# Shaping a minibinder for a bacterial acyl-CoA thioesterase

A helix-borne tyrosine marks this site on a bacterial acyl-CoA thioesterase, next to a β-strand open to pairing with a binder. All structures and outcomes here come from computation, and none from measurement.

Target: MEIRIYYEDTDCGGVVYYANYLKYFERARTHYLEDRGLSVAGLMAEGTVFVVVHAEANYRSPARYGETLMIETVISETTAASFTFAHVIKNAASGRVVVEGSARLAATDGNGKVKRLDRDLVAALRSAAHP

Starting binder: GKKERYIELDAIFFGNLFDKRLSQGEGIKLSLSRKLDDNSKDIDVTIRDSNGEILLKSKLPFDEKNFDSDKVIEKLHELLKEFDEKVEKN

Here is the predicted structure of the unmutated complex.
């Protein structure tokens, strides 16, 4: 997934504000689901609510106005009740690593109780992206 | 104008810890954690340098069942603004 950096993404020095990377990660996770025929709304309608229980961002280098960034997203771990996204944000032209991130999401029943991941859901999360 | 500079200074204060560490070639790591079976709605916040040393450890009150990155970011900004104001003494 590609992100063009505009001034609205940066502080007064033209550096991407650190918190915006968390938004970029969330967009990347949404795209990951959609590319596999899934959606947060659809999963909620089927009785599964995902809650982020752990998130990390390792800030390696700044990005500035005018850069184009590339986000790479994979599932790095799956348990009986959770899965973890891993993200890498790079400058698209140079490959310079900007931020590394991860988010662990637990499946719940909408009342905050942890529930088991559906086997069909796990298979969908591991599938290749749809064109 | 001066009012425009004032708004930009607030954004600079939010970024000073991160920008200073990154410009010196030092990485910084932000970690957010929440326990699902805890009646406490707090998010544990830890910021570490590249050596794993803790630069900030705190709790964010967060009484919402679903994490929304915008809402988490908003509360994180409030925490980091208070922290930067206390640390920025030079």
């Amino acid at each position: 997934m590609e992100i063009r950096i505009y001034y609205e993404d940066t502080d007064c020095g033209g550096v991407v504000y650190y918190a915006n990377y968390l938004k970029y990660f969330e967009r990347a996770r949404t795209h990951y689901l959609e590319d596999r025929g899934l959606s947060v709304a659809g999963l909620m309608a089927e009785g599964t609510v995902f809650v982020v229980v752990h998130a990390e961002a390792n800030y390696r280098s700044p990005a500035r106005y005018g850069e184009t960034l590339m986000i790479e997203t994979v599932i790095s771990e799956t348990t009986a009740a959770s899965f973890t996204f891993a993200h890498v944000i790079k400058n698209a032209a140079s490959g310079r690593v900007v931020v590394e991130g991860s988010a662990r999401l637990a499946a719940t029943d909408g009342n905050g109780k942890v529930k088991r991941l559906d086997r069909d859901l796990v298979a969908a999360l591991r599938s290749a992206a749809h064109p | 104008g001066k009012k425009e500079r004032y708004i930009e200074l607030d954004a600079i204060f939010f970024g000073n810890l991160f920008d200073k560490r990154l410009s010196q070639g030092e990485g910084i790591k932000l970690s957010l954690s929440r326990k699902l079976d805890d009646n406490s709605k707090d998010i544990d916040v830890t910021i570490r340098d590249s050596n794993g040393e803790i630069l900030l450890k705190s709790k964010l009150p967060f009484d919402e069942k679903n994490f929304d990155s915008d809402k988490v970011i908003e509360k994180l900004h409030e925490l980091l603004k208070e922290f930067d104001e206390k640390v920025e003494k030079n």

Each trial swaps binder residues in the reference, the best design so far.

## Trial 1

Q: Ser69, in the binder's second helix, hydrogen-bonds to target Glu26. What does Ser69Ala do?

A: Predicted binding is about unchanged, so the reference stays. Alanine packs against target Lys23 and Glu26, perhaps offsetting the lost bond.

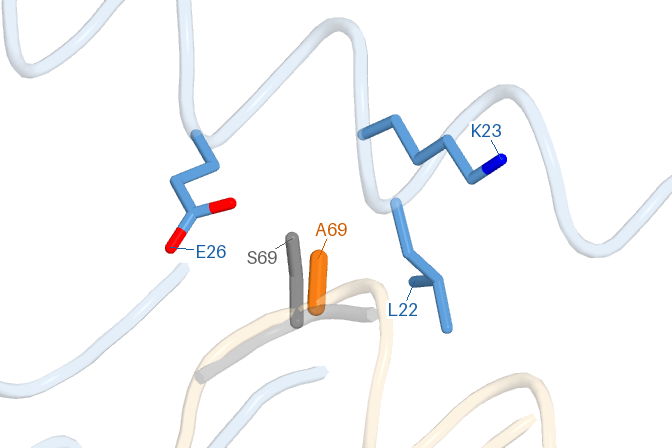
Ser69Ala near target Leu22, Lys23 and Glu26, with the old side chain gray, the new one orange and target residues blue. Only one of the repeated predictions is pictured each time, with dashes for its possible hydrogen bonds; the discussion ignores those that don't recur across predictions.

## Trial 2

Q: Binder loop residue Leu36 rests on target Val51, Val53 and Val114, while Leu76 grazes target Tyr18 and Leu22. How do Leu36Tyr and Leu76Phe fare?

A: The pair is expected to hurt, and no reliable pose emerges. Either ring may be too bulky for a leucine's place.

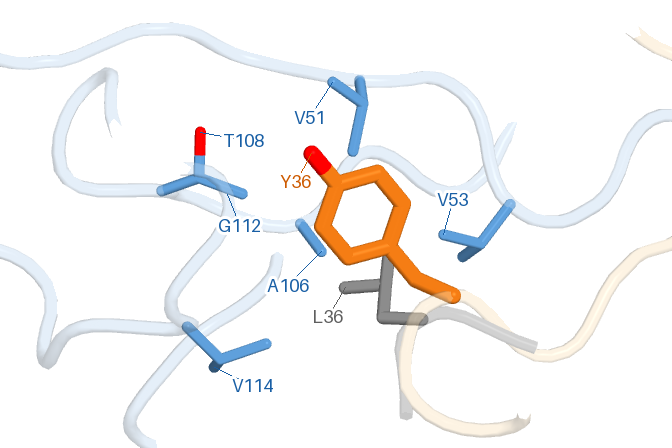
Leu36Tyr near target Val51, Val53 and Val114.

## Trial 3

Q: Phe14, in a binder loop, brushes target Tyr17 and Tyr18. What follows from Phe14Glu?

A: This design is predicted to bind better and becomes the reference. Glutamate makes no lasting target contact, though binder Leu22 gains packing on target Pro62. Possibly this position suits a water-friendly side chain.

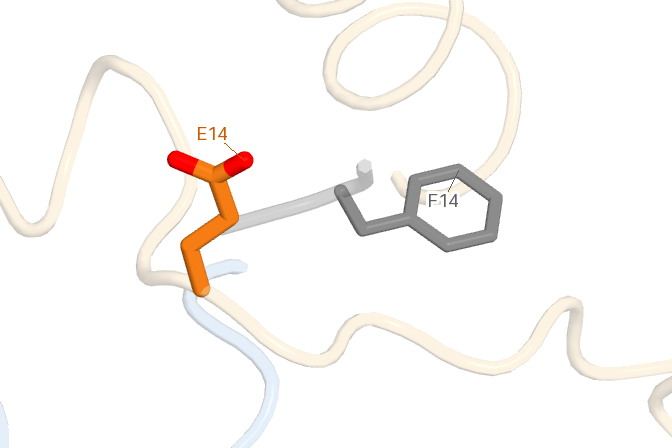
Phe14Glu, with no target residue close enough to draw.

## Trial 4

Q: Binder Asn16 grazes target Tyr18, Asp19 hydrogen-bonds to it near target Asp11, Leu22 packs on it and on Tyr59 through Pro62, and Asn66 skims target Val52. What about Asn16Asp, Asp19Asn, Leu22Phe and Asn66His?

A: Predicted binding is worse. The pose shifts, with Asn19 bonding to target Tyr18's backbone and Phe22 trading that tyrosine for target Tyr21. The larger ring may displace the first helix, but no swap is isolated.

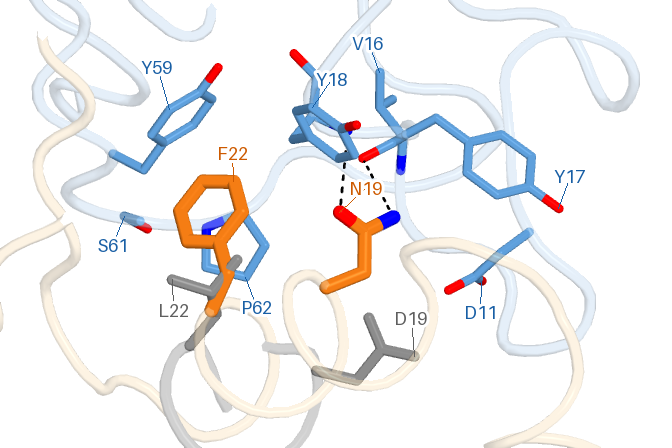
Leu22Phe and Asp19Asn near target Asp11, Tyr18, Tyr59 and Pro62.

## Trial 5

Q: Binder Asp19 bonds to target Tyr18. Leu32, on the binder's first strand, pairs with target Ala55 and packs on target Leu22. How do Asp19Phe and Leu32Gln do?

A: They are expected to hurt badly, leaving no trustworthy pose. Phenylalanine cannot replace aspartate's bond, and glutamine may be too polar for this hydrophobic spot.

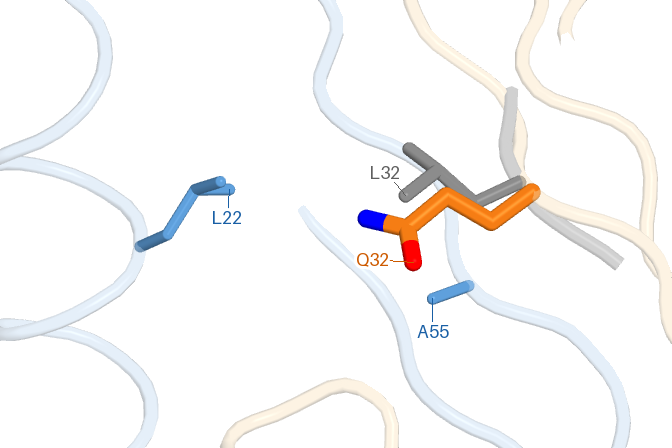
Leu32Gln near target Leu22 and Ala55.

## Trial 6

Q: Binder Phe18 packs on target Tyr18 and Tyr59, and loop residue Phe67 lies along target Val52 through Ala55. What comes of Phe18Tyr and Phe67Pro?

A: The variant is predicted to bind far worse. In a shifted pose, the new tyrosine loses target Tyr59 and proline holds no steady contact. Uncovering the target strand is a plausible cost.

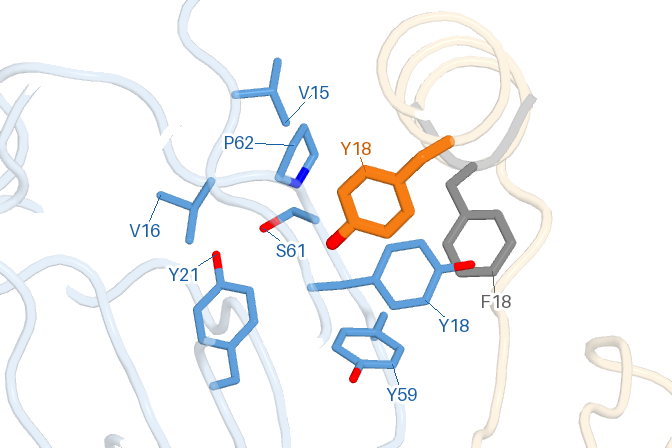
Phe18Tyr near target Tyr18, Tyr21 and Tyr59.

## Trial 7

Q: Binder Leu9 has no steady target contact, and His77, in the second helix, packs on target Tyr17. What do Leu9Lys and His77Arg bring?

A: They are expected to help, and both enter the reference. Arginine keeps the packing and hydrogen-bonds to target Asn20, despite nearing the like-charged Lys23. Its reach may explain the gain, though Lys9, still without steady contact, could contribute.

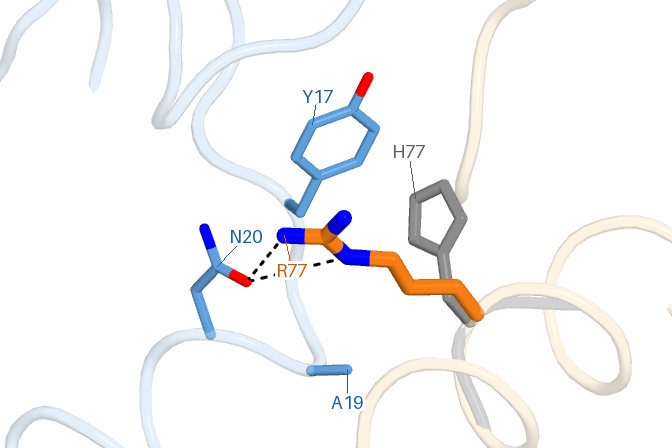
His77Arg near target Tyr17, Ala19 and Asn20.

## Trial 8

Q: Binder Lys3 has no steady contact, Leu32 packs on target Leu22, Arg34 bonds to target Val52 and Val53, and Arg77 engages target Tyr17 and Asn20. What about Lys3Arg, Leu32Lys, Arg34Lys and Arg77Val?

A: Predicted binding is far worse, without a dependable pose. A charge in Leu32's hydrophobic place and the loss of either arginine are all suspects.

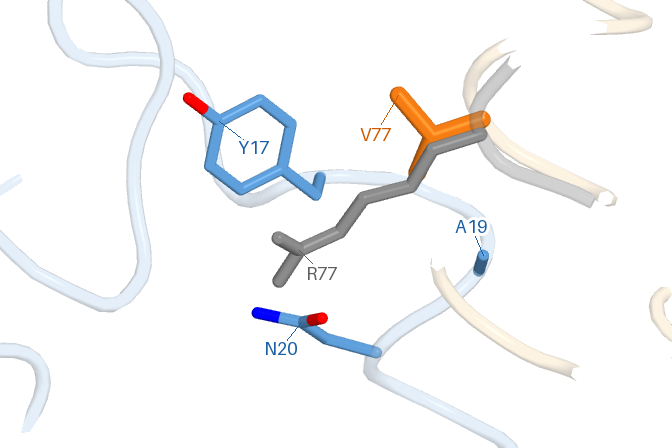
Arg77Val near target Tyr17, Ala19 and Asn20.

## Trial 9

Q: Neither binder Gln24, in the first helix, nor Ser69 now touches the target steadily. How do Gln24Asn and Ser69Ala fare?

A: This pair is predicted to bind worse. Alanine packs on target Lys23 and Glu26, but the pose moves and binder Asp19 and Leu22 let go of target Tyr18, which may outweigh that gain.

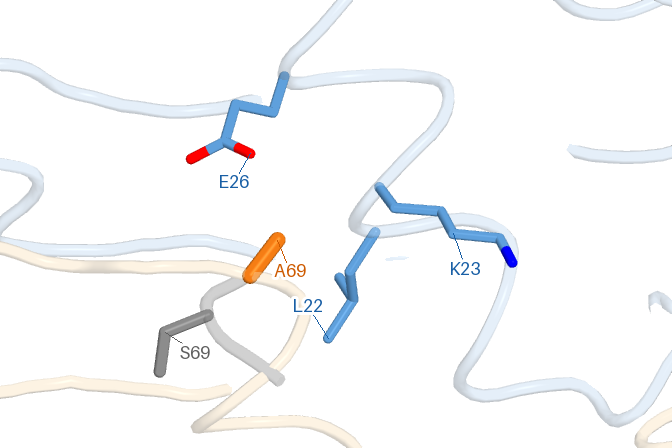
Ser69Ala near target Leu22, Lys23 and Glu26.

## Trial 10

Q: What does Ser69Ala do alone, when the serine has no steady contact?

A: It is expected to hurt. Alanine finds no lasting partner, and binder Arg34 and Lys65 lose their bonds to target Val52's backbone. Given trial 1, its effect seems to depend on the surrounding design.

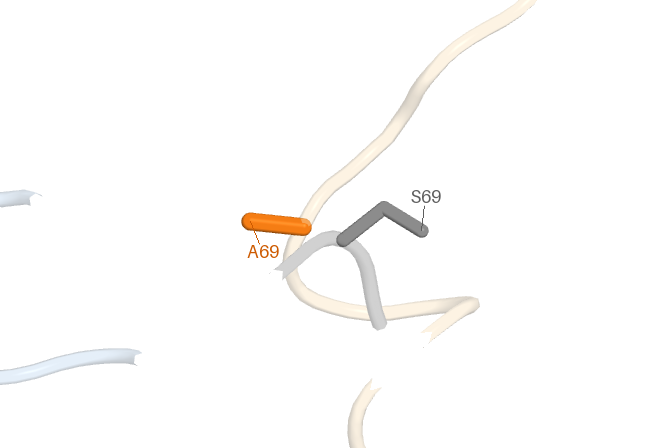
Ser69Ala, with no target residue within drawing range.

## Trial 11

Q: Asp19, in the binder's first helix, hydrogen-bonds to target Tyr18. What happens with Asp19Met?

A: The design is predicted to bind worse. Methionine packs on target Pro62 instead, and binder Lys65, Phe67 and Asp68 lose contacts. A polar link to the tyrosine appears more useful than added hydrophobic packing.

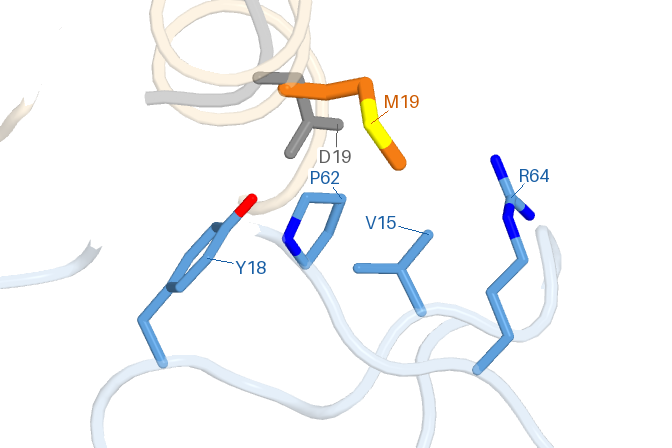
Asp19Met near target Val15, Tyr18, Pro62 and Arg64.

## Trial 12

Q: Binder Arg34 pairs its backbone with target Val53, while its side chain bonds to target Val52's backbone. What does Arg34Met do?

A: It is expected to hurt greatly. The pairing survives, but methionine cannot donate the side-chain bond, and binder Lys65 also releases Val52. Arginine probably secures this end of the strand.

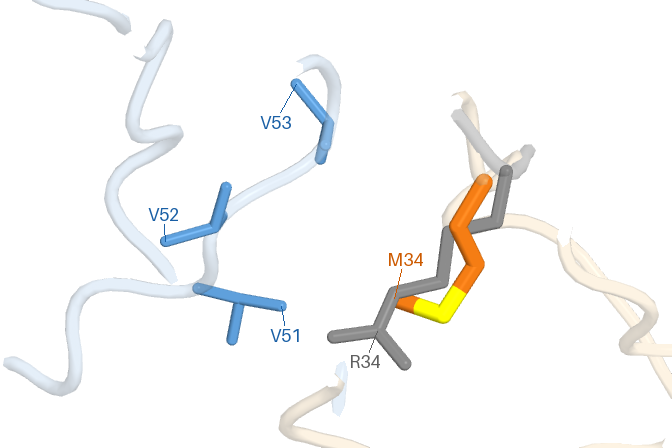
Arg34Met near target Val51, Val52 and Val53.

## Trial 13

Q: Isoleucine generally suits strands. How does Arg34Ile do at that same position beside target Val52 and Val53?

A: Predicted binding is again far worse. Isoleucine pairs with and packs on Val53, yet both the side-chain bond and binder Lys65's bond to Val52 vanish. Packing seems a poor substitute for arginine's polar tip.

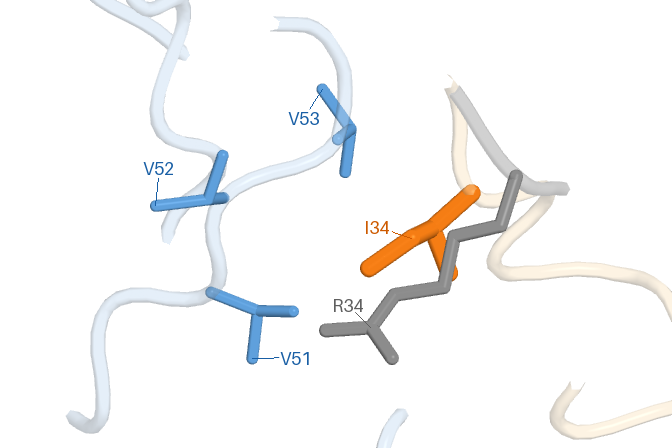
Arg34Ile near target Val51, Val52 and Val53.

## Trial 14

Q: Binder Gly15 grazes target Tyr18, Leu30 pairs with target Ala57 and packs on Tyr59, Arg34 holds target Val52, and Leu76 brushes target Ala19 and Leu22. What about Gly15Asp, Leu30Arg, Arg34Ile and Leu76Tyr?

A: The set is predicted to bind far worse, with no convincing pose. Arg34Ile is costly even alone, so the others cannot be judged.

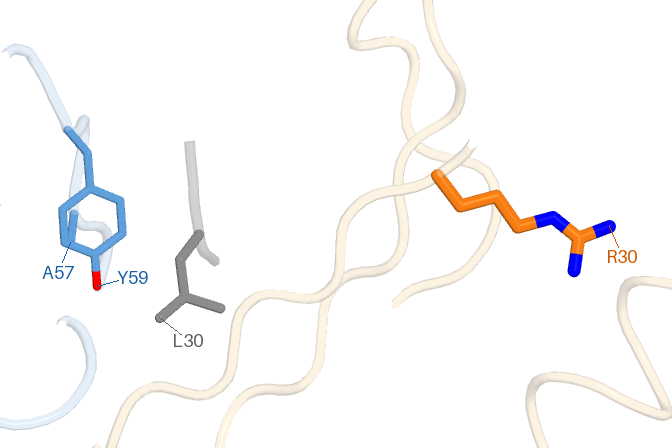
Leu30Arg near target Ala57 and Tyr59.

## Trial 15

Q: Binder Gly25 has no steady contact, Ser31 skims target His54 through Glu56, Phe67 covers target Val52 through Ala55, and Asp68 packs on target Lys23 and Glu26. What follows from Gly25Ala, Ser31Thr, Phe67Pro and Asp68Ser?

A: They are expected to hurt severely. The pose shifts, Pro67 and Ser68 lack steady contacts, and binder Phe18 leaves target Tyr18 and Tyr59. Proline, shared with trial 6, may distort the loop, though it is never tested alone.

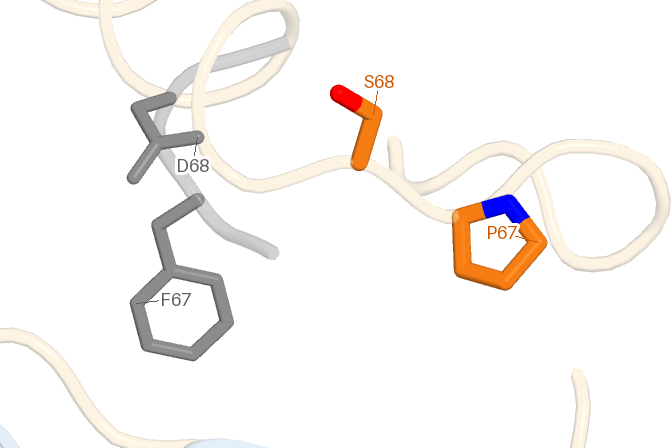
Phe67Pro and Asp68Ser, with no target residue near enough to show.

## Trial 16

Q: Binder Gln24 and Phe83, one in each helix, lack steady target contacts. What do Gln24Asn and Phe83Ile do?

A: The variant is predicted to bind far worse and has no reliable pose. Contacts do not explain this, though Phe83 might support the binder's own fold.

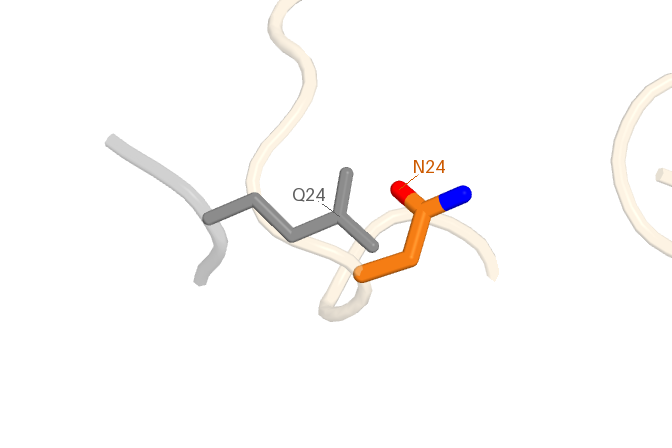
Gln24Asn, with no target residue close enough to draw.

## Trial 17

Q: Binder Glu26 and Ser69 lack steady contacts, Asp68 packs on target Lys23 and the like-charged target Glu26, and Leu80 grazes target Tyr18 and Ala19. How do Glu26Ala, Asp68Ser, Ser69Ala and Leu80Asp fare?

A: Together they are predicted to bind better and become the reference. Asp80 hydrogen-bonds to target Tyr17 and Tyr18, while Ala69 settles against target Leu22, Lys23 and Glu26. Ser68 removes a likely repulsion, and Ala26 makes no steady contact. The new bonds and charge relief may both count, but credit cannot be divided.

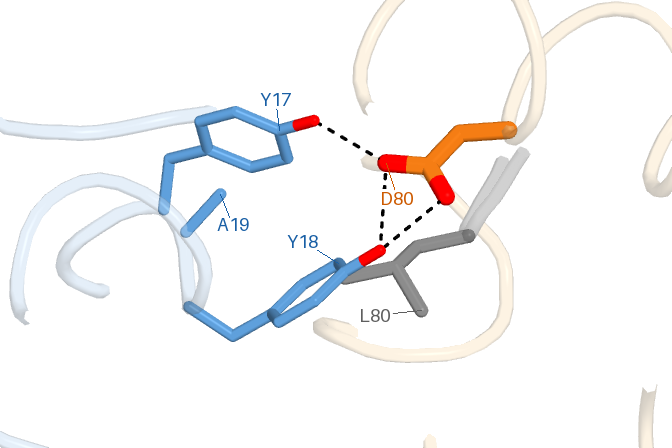
Leu80Asp near target Tyr17, Tyr18 and Ala19.

## The resulting design

The best design comes from trial 17 and carries Leu9Lys, Phe14Glu, Glu26Ala, Asp68Ser, Ser69Ala, His77Arg and Leu80Asp. It is predicted to bind far better than the start, with a confidently modelled interface.

Final binder: GKKERYIEKDAIFEGNLFDKRLSQGAGIKLSLSRKLDDNSKDIDVTIRDSNGEILLKSKLPFDEKNFSADKVIEKLRELDKEFDEKVEKN

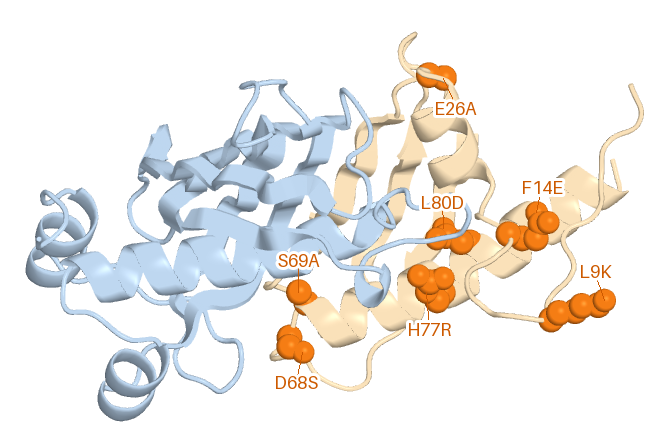
The final complex, target pale blue and binder pale orange, with side chains that differ from the start as orange spheres.

## What this target wants

The predictions favor a binder strand whose backbone, at positions 28, 30, 32 and 34, pairs with target Tyr59, Ala57, Ala55 and Val53. Ile28, Leu30, Leu32 and Leu36 supply hydrophobic packing, and Lys29 forms a salt bridge with target Glu56. Position 34 has the clearest preference: arginine, bonding to target Val52's backbone.

Around target Tyr17 and Tyr18, the models favor binder Phe18 for packing and hydrogen-bonding side chains at 19, 77 and 80, with Arg77 ultimately forming a salt bridge with target Asp11. Binder position 14 does better with glutamate than phenylalanine. Small, neutral residues at 68 and 69 suit target Glu26's surroundings in the final combination, although Ala69 alone brings no predicted gain.

The predictions argue against hydrophobic replacements for binder Arg34 or Asp19. On the weaker evidence of combined swaps, they also disfavor polar residues at 32, proline at 67, and aromatic rings at 22, 36 or 76.